# Shaping a nanobody against a Malassezia ACB domain

A glutamine on one helix of the ACB domain-containing protein from Malassezia sat between two loops of the starting nanobody, within reach of a phenylalanine from CDR1 and a leucine and an isoleucine from CDR3. With an amide tip on a short hydrocarbon stem, glutamine can offer both hydrogen bonds and a surface to lean on.

The target sequence: MSDAQFQKAVEIIRNLPKNSPAKVTQAQQLKFYSLYKQATEGDCNTQRPGMLDLTGRAKWDAWNKVKGMSGEQAKKEYVDTFFEVFEPLKDDAEFAKYFEEIKNVA

The starting nanobody, 116 residues long: QVQLQESGGGLVQPGGSLRLSCAASGDISSFFSMGWYRQSPGKQRELVATIISDGTTAHVYSVKGRFTISRENAKNAWYLQMNSLKPEDTGVYYCHAKLLIRYESWGQGTQVTVSS

Predicted starting complex, target first:
Amino acid sequence: MSDAQFQKAVEIIRNLPKNSPAKVTQAQQLKFYSLYKQATEGDCNTQRPGMLDLTGRAKWDAWNKVKGMSGEQAKKEYVDTFFEVFEPLKDDAEFAKYFEEIKNVA
Amino acid sequence: QVQLQESGGGLVQPGGSLRLSCAASGDISSFFSMGWYRQSPGKQRELVATIISDGTTAHVYSVKGRFTISRENAKNAWYLQMNSLKPEDTGVYYCHAKLLIRYESWGQGTQVTVSS
């Protein structure tokens, strides 16, 4: 699995329109976040956010759970998660194009 | 674009209660988080309470025990029950949602005034 495939998947996720037909659950969003952080920054090395920051705590907990995963494995799992989460949209014109873009990068 | 609309604000005496409602134009079951902020005169907007999709809630210390955030996925709405209201609770209350990690939306605000 190439770094280029990881970077393309990240780009697509970042640029998904707000009105996209994709329904990404909180758990799935946290999985993408945790794998991105593990791939780009390594093991969680920050303090857990305060009790009022529920969003930050959820993000931190997800990142901390993947502690020890190699950056290469995290990139692979990010791409695999993309295909798993968006599989129901494989016949949607935009998502079919996204799948091909990821598959076809060197 | 998800739109948020607050209702339920108004004038109330100290010790009274109000219930704020936030209605969303989209399906809130996929939202990352939902919450309420307030802005008192001369101050910056501050978090009051928040709830995430697994039902976990948090409230700022000054409202704990008096305010309760809740949600109703079937109605695409969440609420702030405000009991034992004090003059210092006066302000404009905004509902807030985080849709995807990077997207957020704000309501227009509803005035809450606690005064004799």

Positions are numbered sequentially along each chain, not by an antibody scheme. All structures and effects here were computed by comparing predicted interfaces, and none was measured.

## CDR1 and CDR3 around the target's Q29

The first round tried D27E/S33R/T56N/I101V, and the complex was predicted to form less readily. The binder's D27 had made a salt bridge with target K23, S33 had hydrogen-bonded to T55, T56 had rested on L54, and I101 had lain against Q29 and Y33. The variant could not be placed reliably, leaving no way to single out a cause.

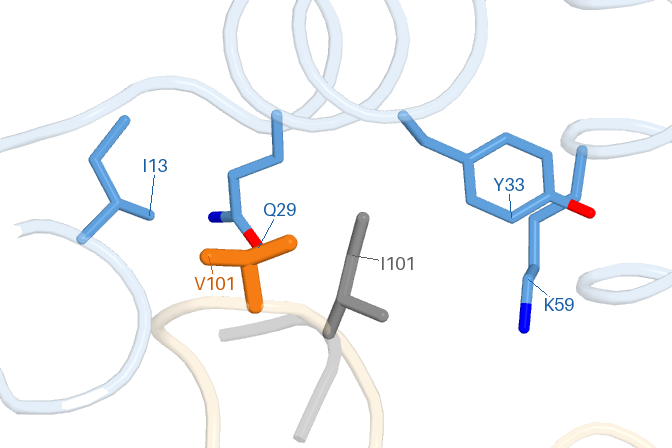
I101V near target I13, Q29, Y33 and K59, with the old side chain in gray, the new one in orange and target residues in blue. Only one of the repeated predictions is pictured each time, with dashes for its possible hydrogen bonds; the description keeps to bonds found in a majority of the models.

T50I/I101L/R102V/Y103F, in round two, was computed to be unfavorable for binding. The binder's R102 had hydrogen-bonded to the target backbone at I13 and R14, and Y103 to the backbone at L16. Valine and phenylalanine lack those polar side-chain groups, which may have mattered, though the model gave no dependable arrangement to inspect.

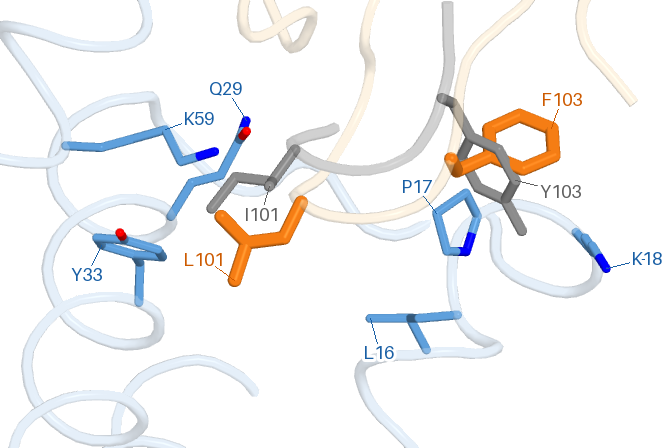
I101L and Y103F with target L16, P17, K18, Q29, Y33 and K59.

Against the current lead, still the starting sequence, F32L/L100H/Y103G was predicted to make a poorer binder. The binder's F32 had spread across target Q26, Q29, L30 and T55, while L100 touched Q29 and Y103 touched K18. Removing two aromatic rings plausibly cost contact surface, but the variant's position was uncertain.

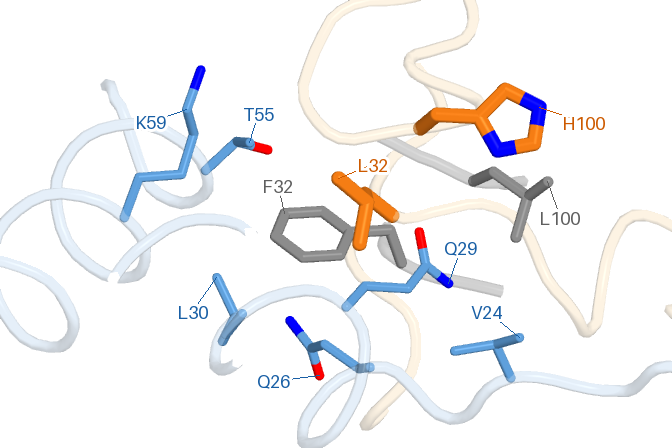
F32L and L100H with target V24, Q26, Q29, L30, T55 and K59.

With I52A/K98N/L99V, the binder's hold was expected to loosen. Its I52 had leaned on target L54 and K98 on T55, while L99 only grazed Q29. All three side chains became smaller, and no trustworthy complex emerged to show which mattered.

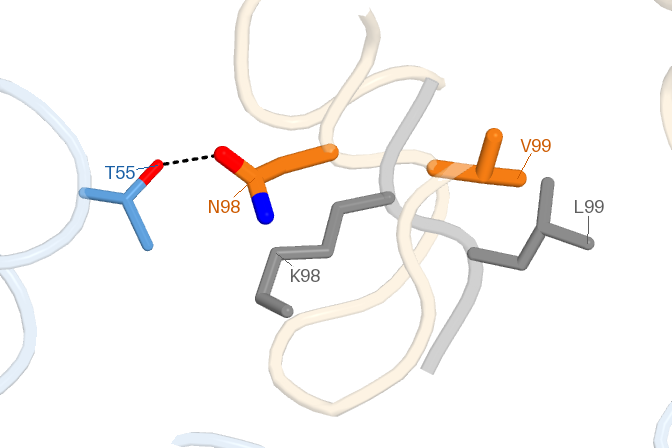
K98N and L99V beside target T55.

Round five brought S30V/F32V/I101L, which reduced predicted binding. The binder's S30 had been marginal, but F32 and I101 had both pressed on target Q29. A smaller residue at 32 and different branching at 101 may have spoiled that fit, although the variant found no clear placement.

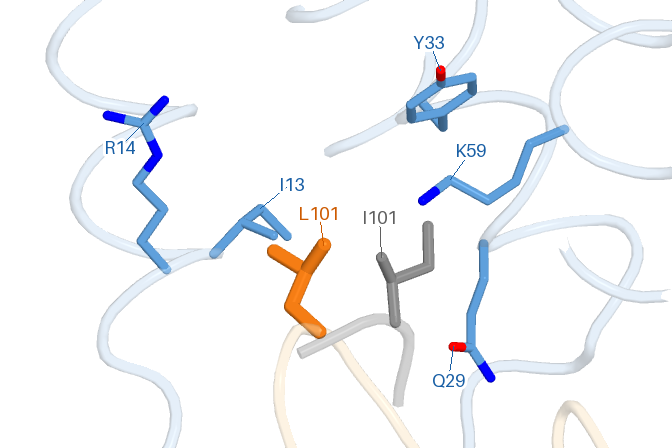
I101L laid onto the earlier design's pose, with target I13, R14, Q29, Y33 and K59.

## CDR2 beside the target's L54

T56K came next, and modelled affinity fell below the current lead's. The binder's threonine had sat against target L54. A long, charged lysine may be an awkward neighbor for that leucine, though no convincing complex was available to confirm it.

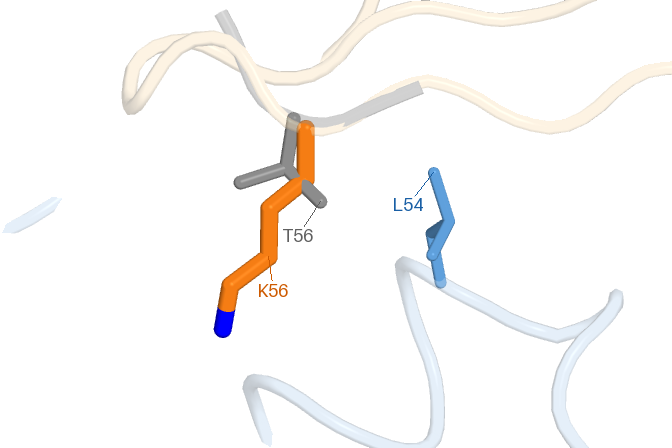
T56K beside target L54.

Upon I51R, the complex was predicted to form less readily. The binder's I51 had hardly reached target L54, so lost contact explains little, and the variant had no reliable placement. This position usually faces a nanobody's core, where arginine could disturb the fold.

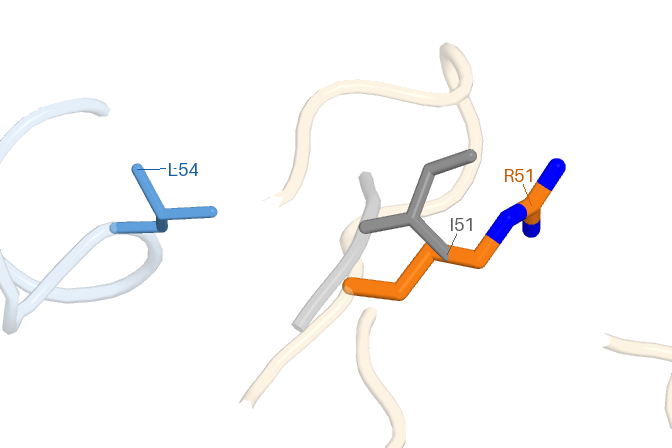
I51R beside target L54.

## CDR3 along the target's helices

L99S, in round eight, was computed to be strongly favorable for binding and became the current lead. The binder's leucine had only brushed target Q29, and the serine made no consistent contact, yet the whole nanobody shifted. Binder S29, S30 and F31 gained backbone hydrogen bonds to target Q26, while the contacts of F32 with L30, V60 with L52 and K98 with T55 disappeared. The effect seems to have been indirect: replacing the leucine may have let the loops settle differently.

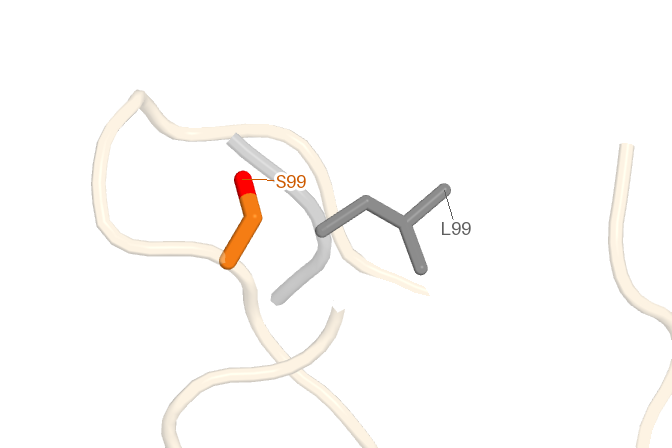
L99S, with no target residue close enough to be drawn.

S30T/K98G/L100F/R102F was predicted to make a far better binder than the current lead, and all four substitutions were carried forward. Binder F100 kept the leucine's contacts with target Q26, Q29, L30 and K59, extended to T55 and A58, and added a backbone hydrogen bond to Q29. R102 had been idle since the shift, whereas F102 lay on I13, L16, V24 and Q29, a largely hydrophobic patch suited to an uncharged side chain.

Binder T30 made its backbone hydrogen bond with target Q29 instead of Q26, and G98 stayed out of contact. Elsewhere, S53 gained a hydrogen bond to target Q26 and I101 reached target F32 and Y33, while binder S29 lost its bond to Q26. The added packing is a plausible explanation, but no substitution was tested alone.

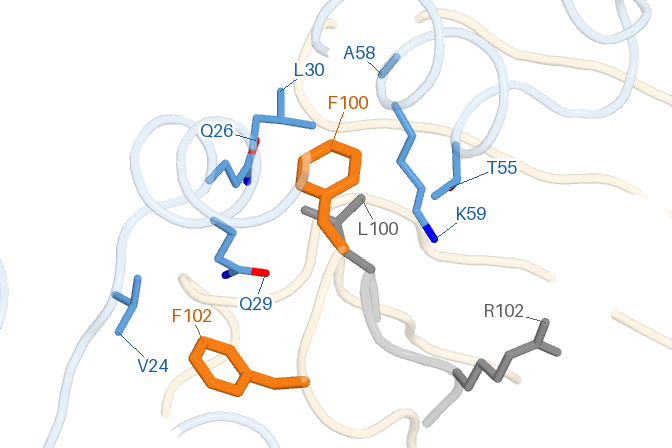
L100F and R102F with target V24, Q26, Q29, L30, T55, A58 and K59.

With D27E/S99D/F100Y/I101T, the hold was expected to loosen sharply. Binder F100 and I101 had supplied much of the packing around target Q29, and D27 had paired with K23. Adding hydroxyls at 100 and 101, with a charge next door at 99, may have made the loop too polar, but the model could not position the variant with confidence.

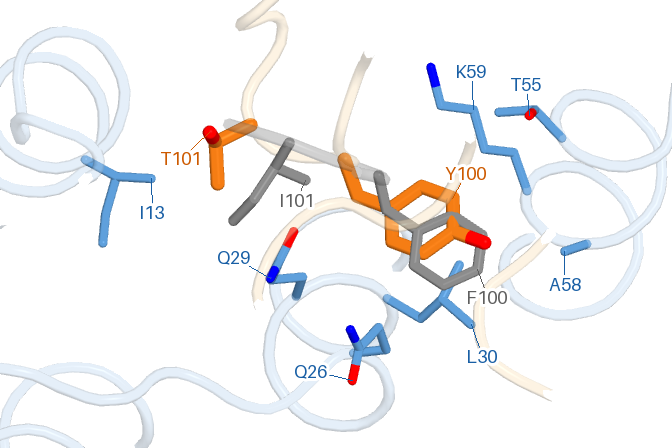
F100Y and I101T with target I13, Q26, Q29, L30, T55, A58 and K59.

## The L54 loop and the V24 patch

T50K, in round eleven, did essentially nothing to predicted binding and was not kept. The binder's threonine had rested on target L54, while lysine only skimmed L54 and T55. Gains elsewhere, including hydrogen bonds from binder S29 to Q26 and S99 to Q29, apparently offset the lost contacts of S33 with T55, I101 with Y33 and Y103 with K18.

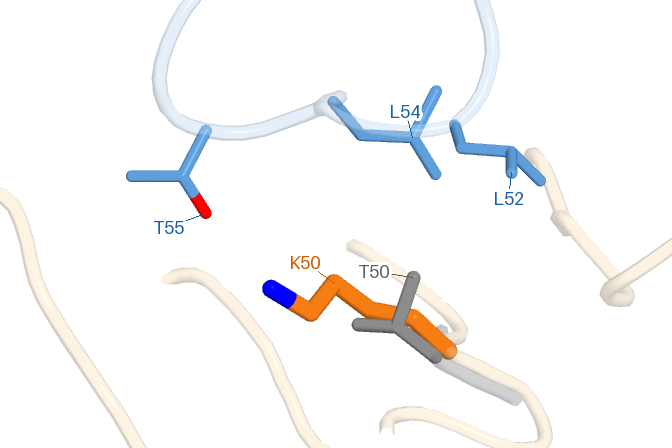
T50K with target L52, L54 and T55.

For F32R/I52V/T57N/F102Y, modelled affinity dropped far below the current lead's. Binder F32 had covered target Q26, T55 and A58, and F102 the patch around V24, while I52 and, faintly, T57 met L54. Putting a charge and a hydroxyl into the two aromatic contacts could have been costly, though no credible complex was obtained.

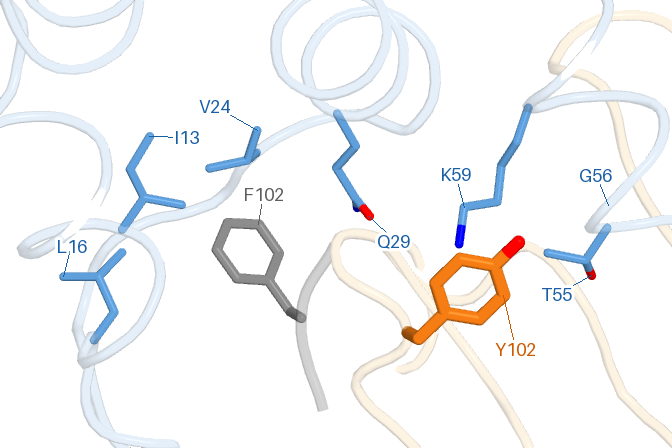
F102Y laid onto the earlier design's pose, with target I13, L16, V24, Q29, T55, G56 and K59.

Upon T30S/F100L/F102L, the complex was predicted to form about as readily, and the current lead stayed. Binder L100 gave up target T55 and A58 but still covered Q26, Q29 and L30, with backbone hydrogen bonds to Q29 and K59. L102 retained V24 and Q29 while losing I13 and L16, and S30 lost its steady contact. That so much could go at little cost suggests that neither ring was essential when leucine took its place.

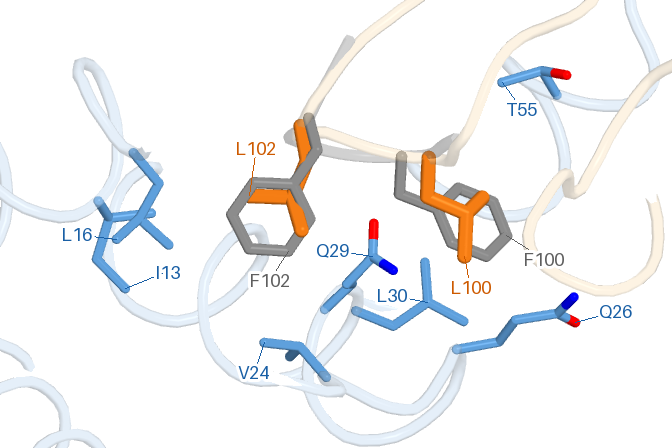
F100L and F102L with target I13, L16, V24, Q26, Q29, L30 and T55.

I52V on its own was computed to be favorable for binding, and it joined the current lead. Both isoleucine and valine lay against target L54, so the contacts do not explain the gain, although the smaller side chain may have fitted more comfortably. The same substitution had been part of round twelve, a reminder that a group's result says little about each member.

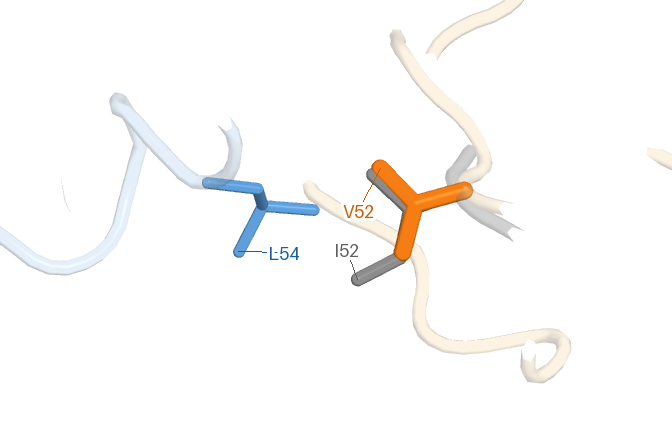
I52V beside target L54.

## The target's Q26 and Q29, and the edge of CDR2

Against the current lead, T30S/S99Q/F102L was predicted to make a better binder, and it was carried forward. Where binder S99 had scarcely reached target Q29, the longer Q99 both packed against it and hydrogen-bonded to it. S30 kept the backbone bond to Q29, L102 held V24 and Q29, and binder S29 regained its bond to Q26. Pairing two glutamines is an attractive explanation, since each amide can donate and accept hydrogen bonds, but S99Q was never isolated.

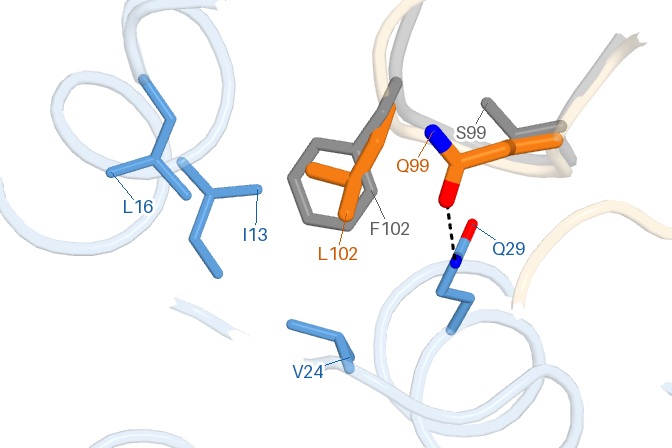
F102L and S99Q with target I13, L16, V24 and Q29.

With S29Y/S30Q/F100Y, the hold was expected to weaken greatly. The binder's two serines had brought their stretch of CDR1 into backbone hydrogen bonds with target Q26 and Q29, and F100 had nestled between helices. Larger side chains may have crowded both places, though the variant's placement was too uncertain to tell.

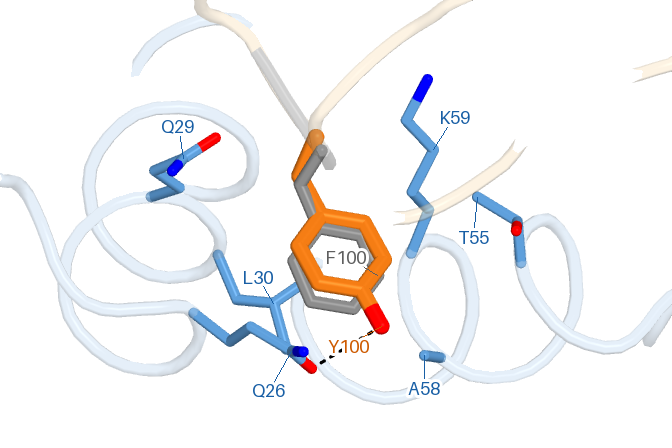
F100Y with target Q26, Q29, L30, T55, A58 and K59.

S29P, in round seventeen, greatly reduced predicted binding. The backbone hydrogen bond between binder position 29 and target Q26 vanished, as did the one between neighboring S30 and target Q29. Proline has no backbone NH and restricts the chain's shape, so it probably bent CDR1 away from both glutamines.

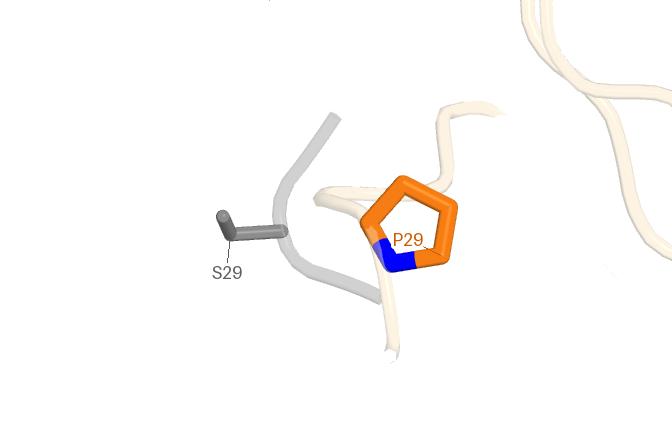
S29P, with the old binder laid onto the new pose and no target residue close enough to be drawn.

For S29P/F32Y/S33G/L102A, computed affinity was far lower than the current lead's. Besides repeating the proline, it altered binder F32, which had lain on target Q26, T55 and A58, and shortened L102, which had covered V24 and Q29. No dependable complex resulted, and the proline alone could have accounted for the decline.

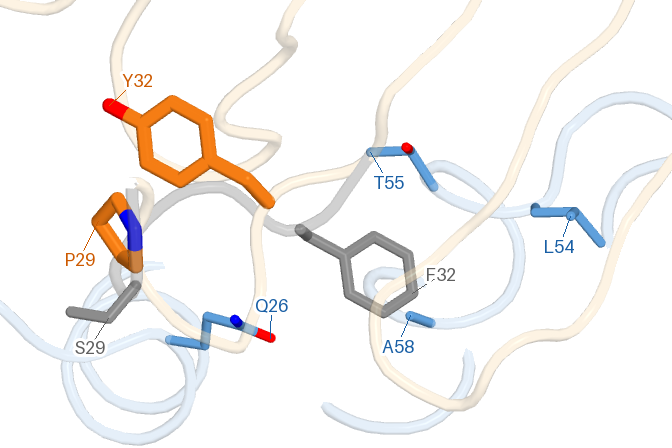
F32Y and S29P laid onto the earlier design's pose, with target Q26, L54, T55 and A58.

Upon A58Y, the complex was predicted to form much less readily. The binder's alanine had tucked against target L52 and L54. There was probably no room for a tyrosine ring, though the model offered no firm arrangement showing a clash.

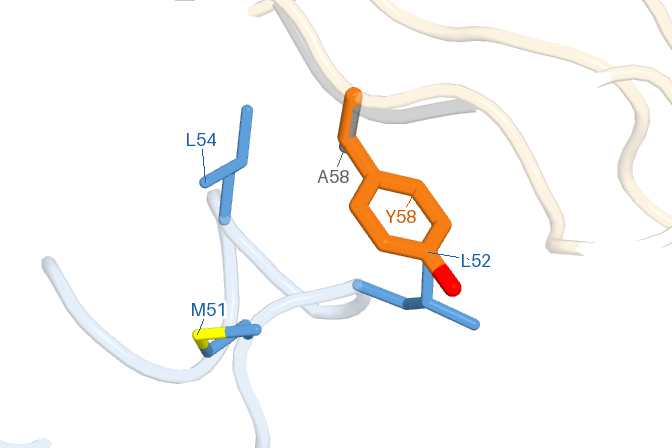
A58Y laid onto the earlier design's pose, with target M51, L52 and L54.

## What the target asks of a binder

The best design was the one from round fifteen, with a confidently modelled interface and far better predicted binding than the start. Its net substitutions were I52V/K98G/L99Q/L100F/R102L.

The final sequence: QVQLQESGGGLVQPGGSLRLSCAASGDISSFFSMGWYRQSPGKQRELVATIVSDGTTAHVYSVKGRFTISRENAKNAWYLQMNSLKPEDTGVYYCHAGQFILYESWGQGTQVTVSS

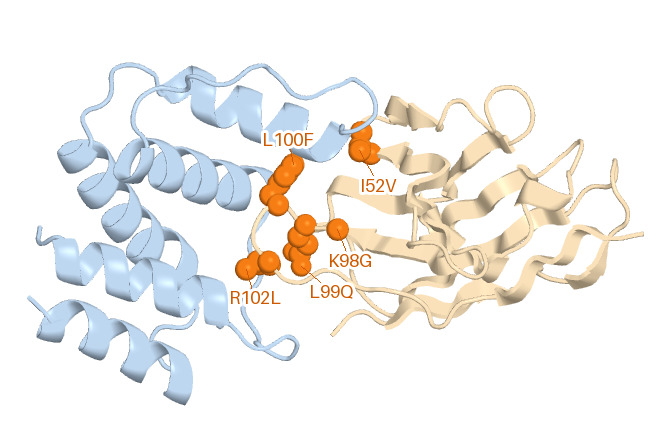
The whole final complex, with the target in pale blue, the binder in pale orange and side chains that differ from the start as orange spheres.

The predictions favor a binder that surrounds the target's Q26 and Q29. In CDR1, that meant backbone hydrogen bonds from positions 29 to 31, with serine at 29, serine or threonine at 30, and F32 lying across target Q26, T55 and A58. In CDR3, they favor serine over leucine at 99, with glutamine there in the best design. Hydrophobic side chains followed: phenylalanine or leucine at 100 and 102, and isoleucine at 101, covering the target from V24 to Y33. In CDR2, they favor compact residues around target L52 and L54, notably V52, T56 and A58, with S53 hydrogen-bonding to Q26.

The clearest things to avoid, each predicted to weaken binding on its own, are proline at binder position 29, arginine at 51, lysine at 56 and tyrosine at 58. Replacing the binder's F32 or I101, or putting tyrosine at 100 or 102, also accompanied poorer predictions, but only alongside other substitutions, so those warnings are less certain.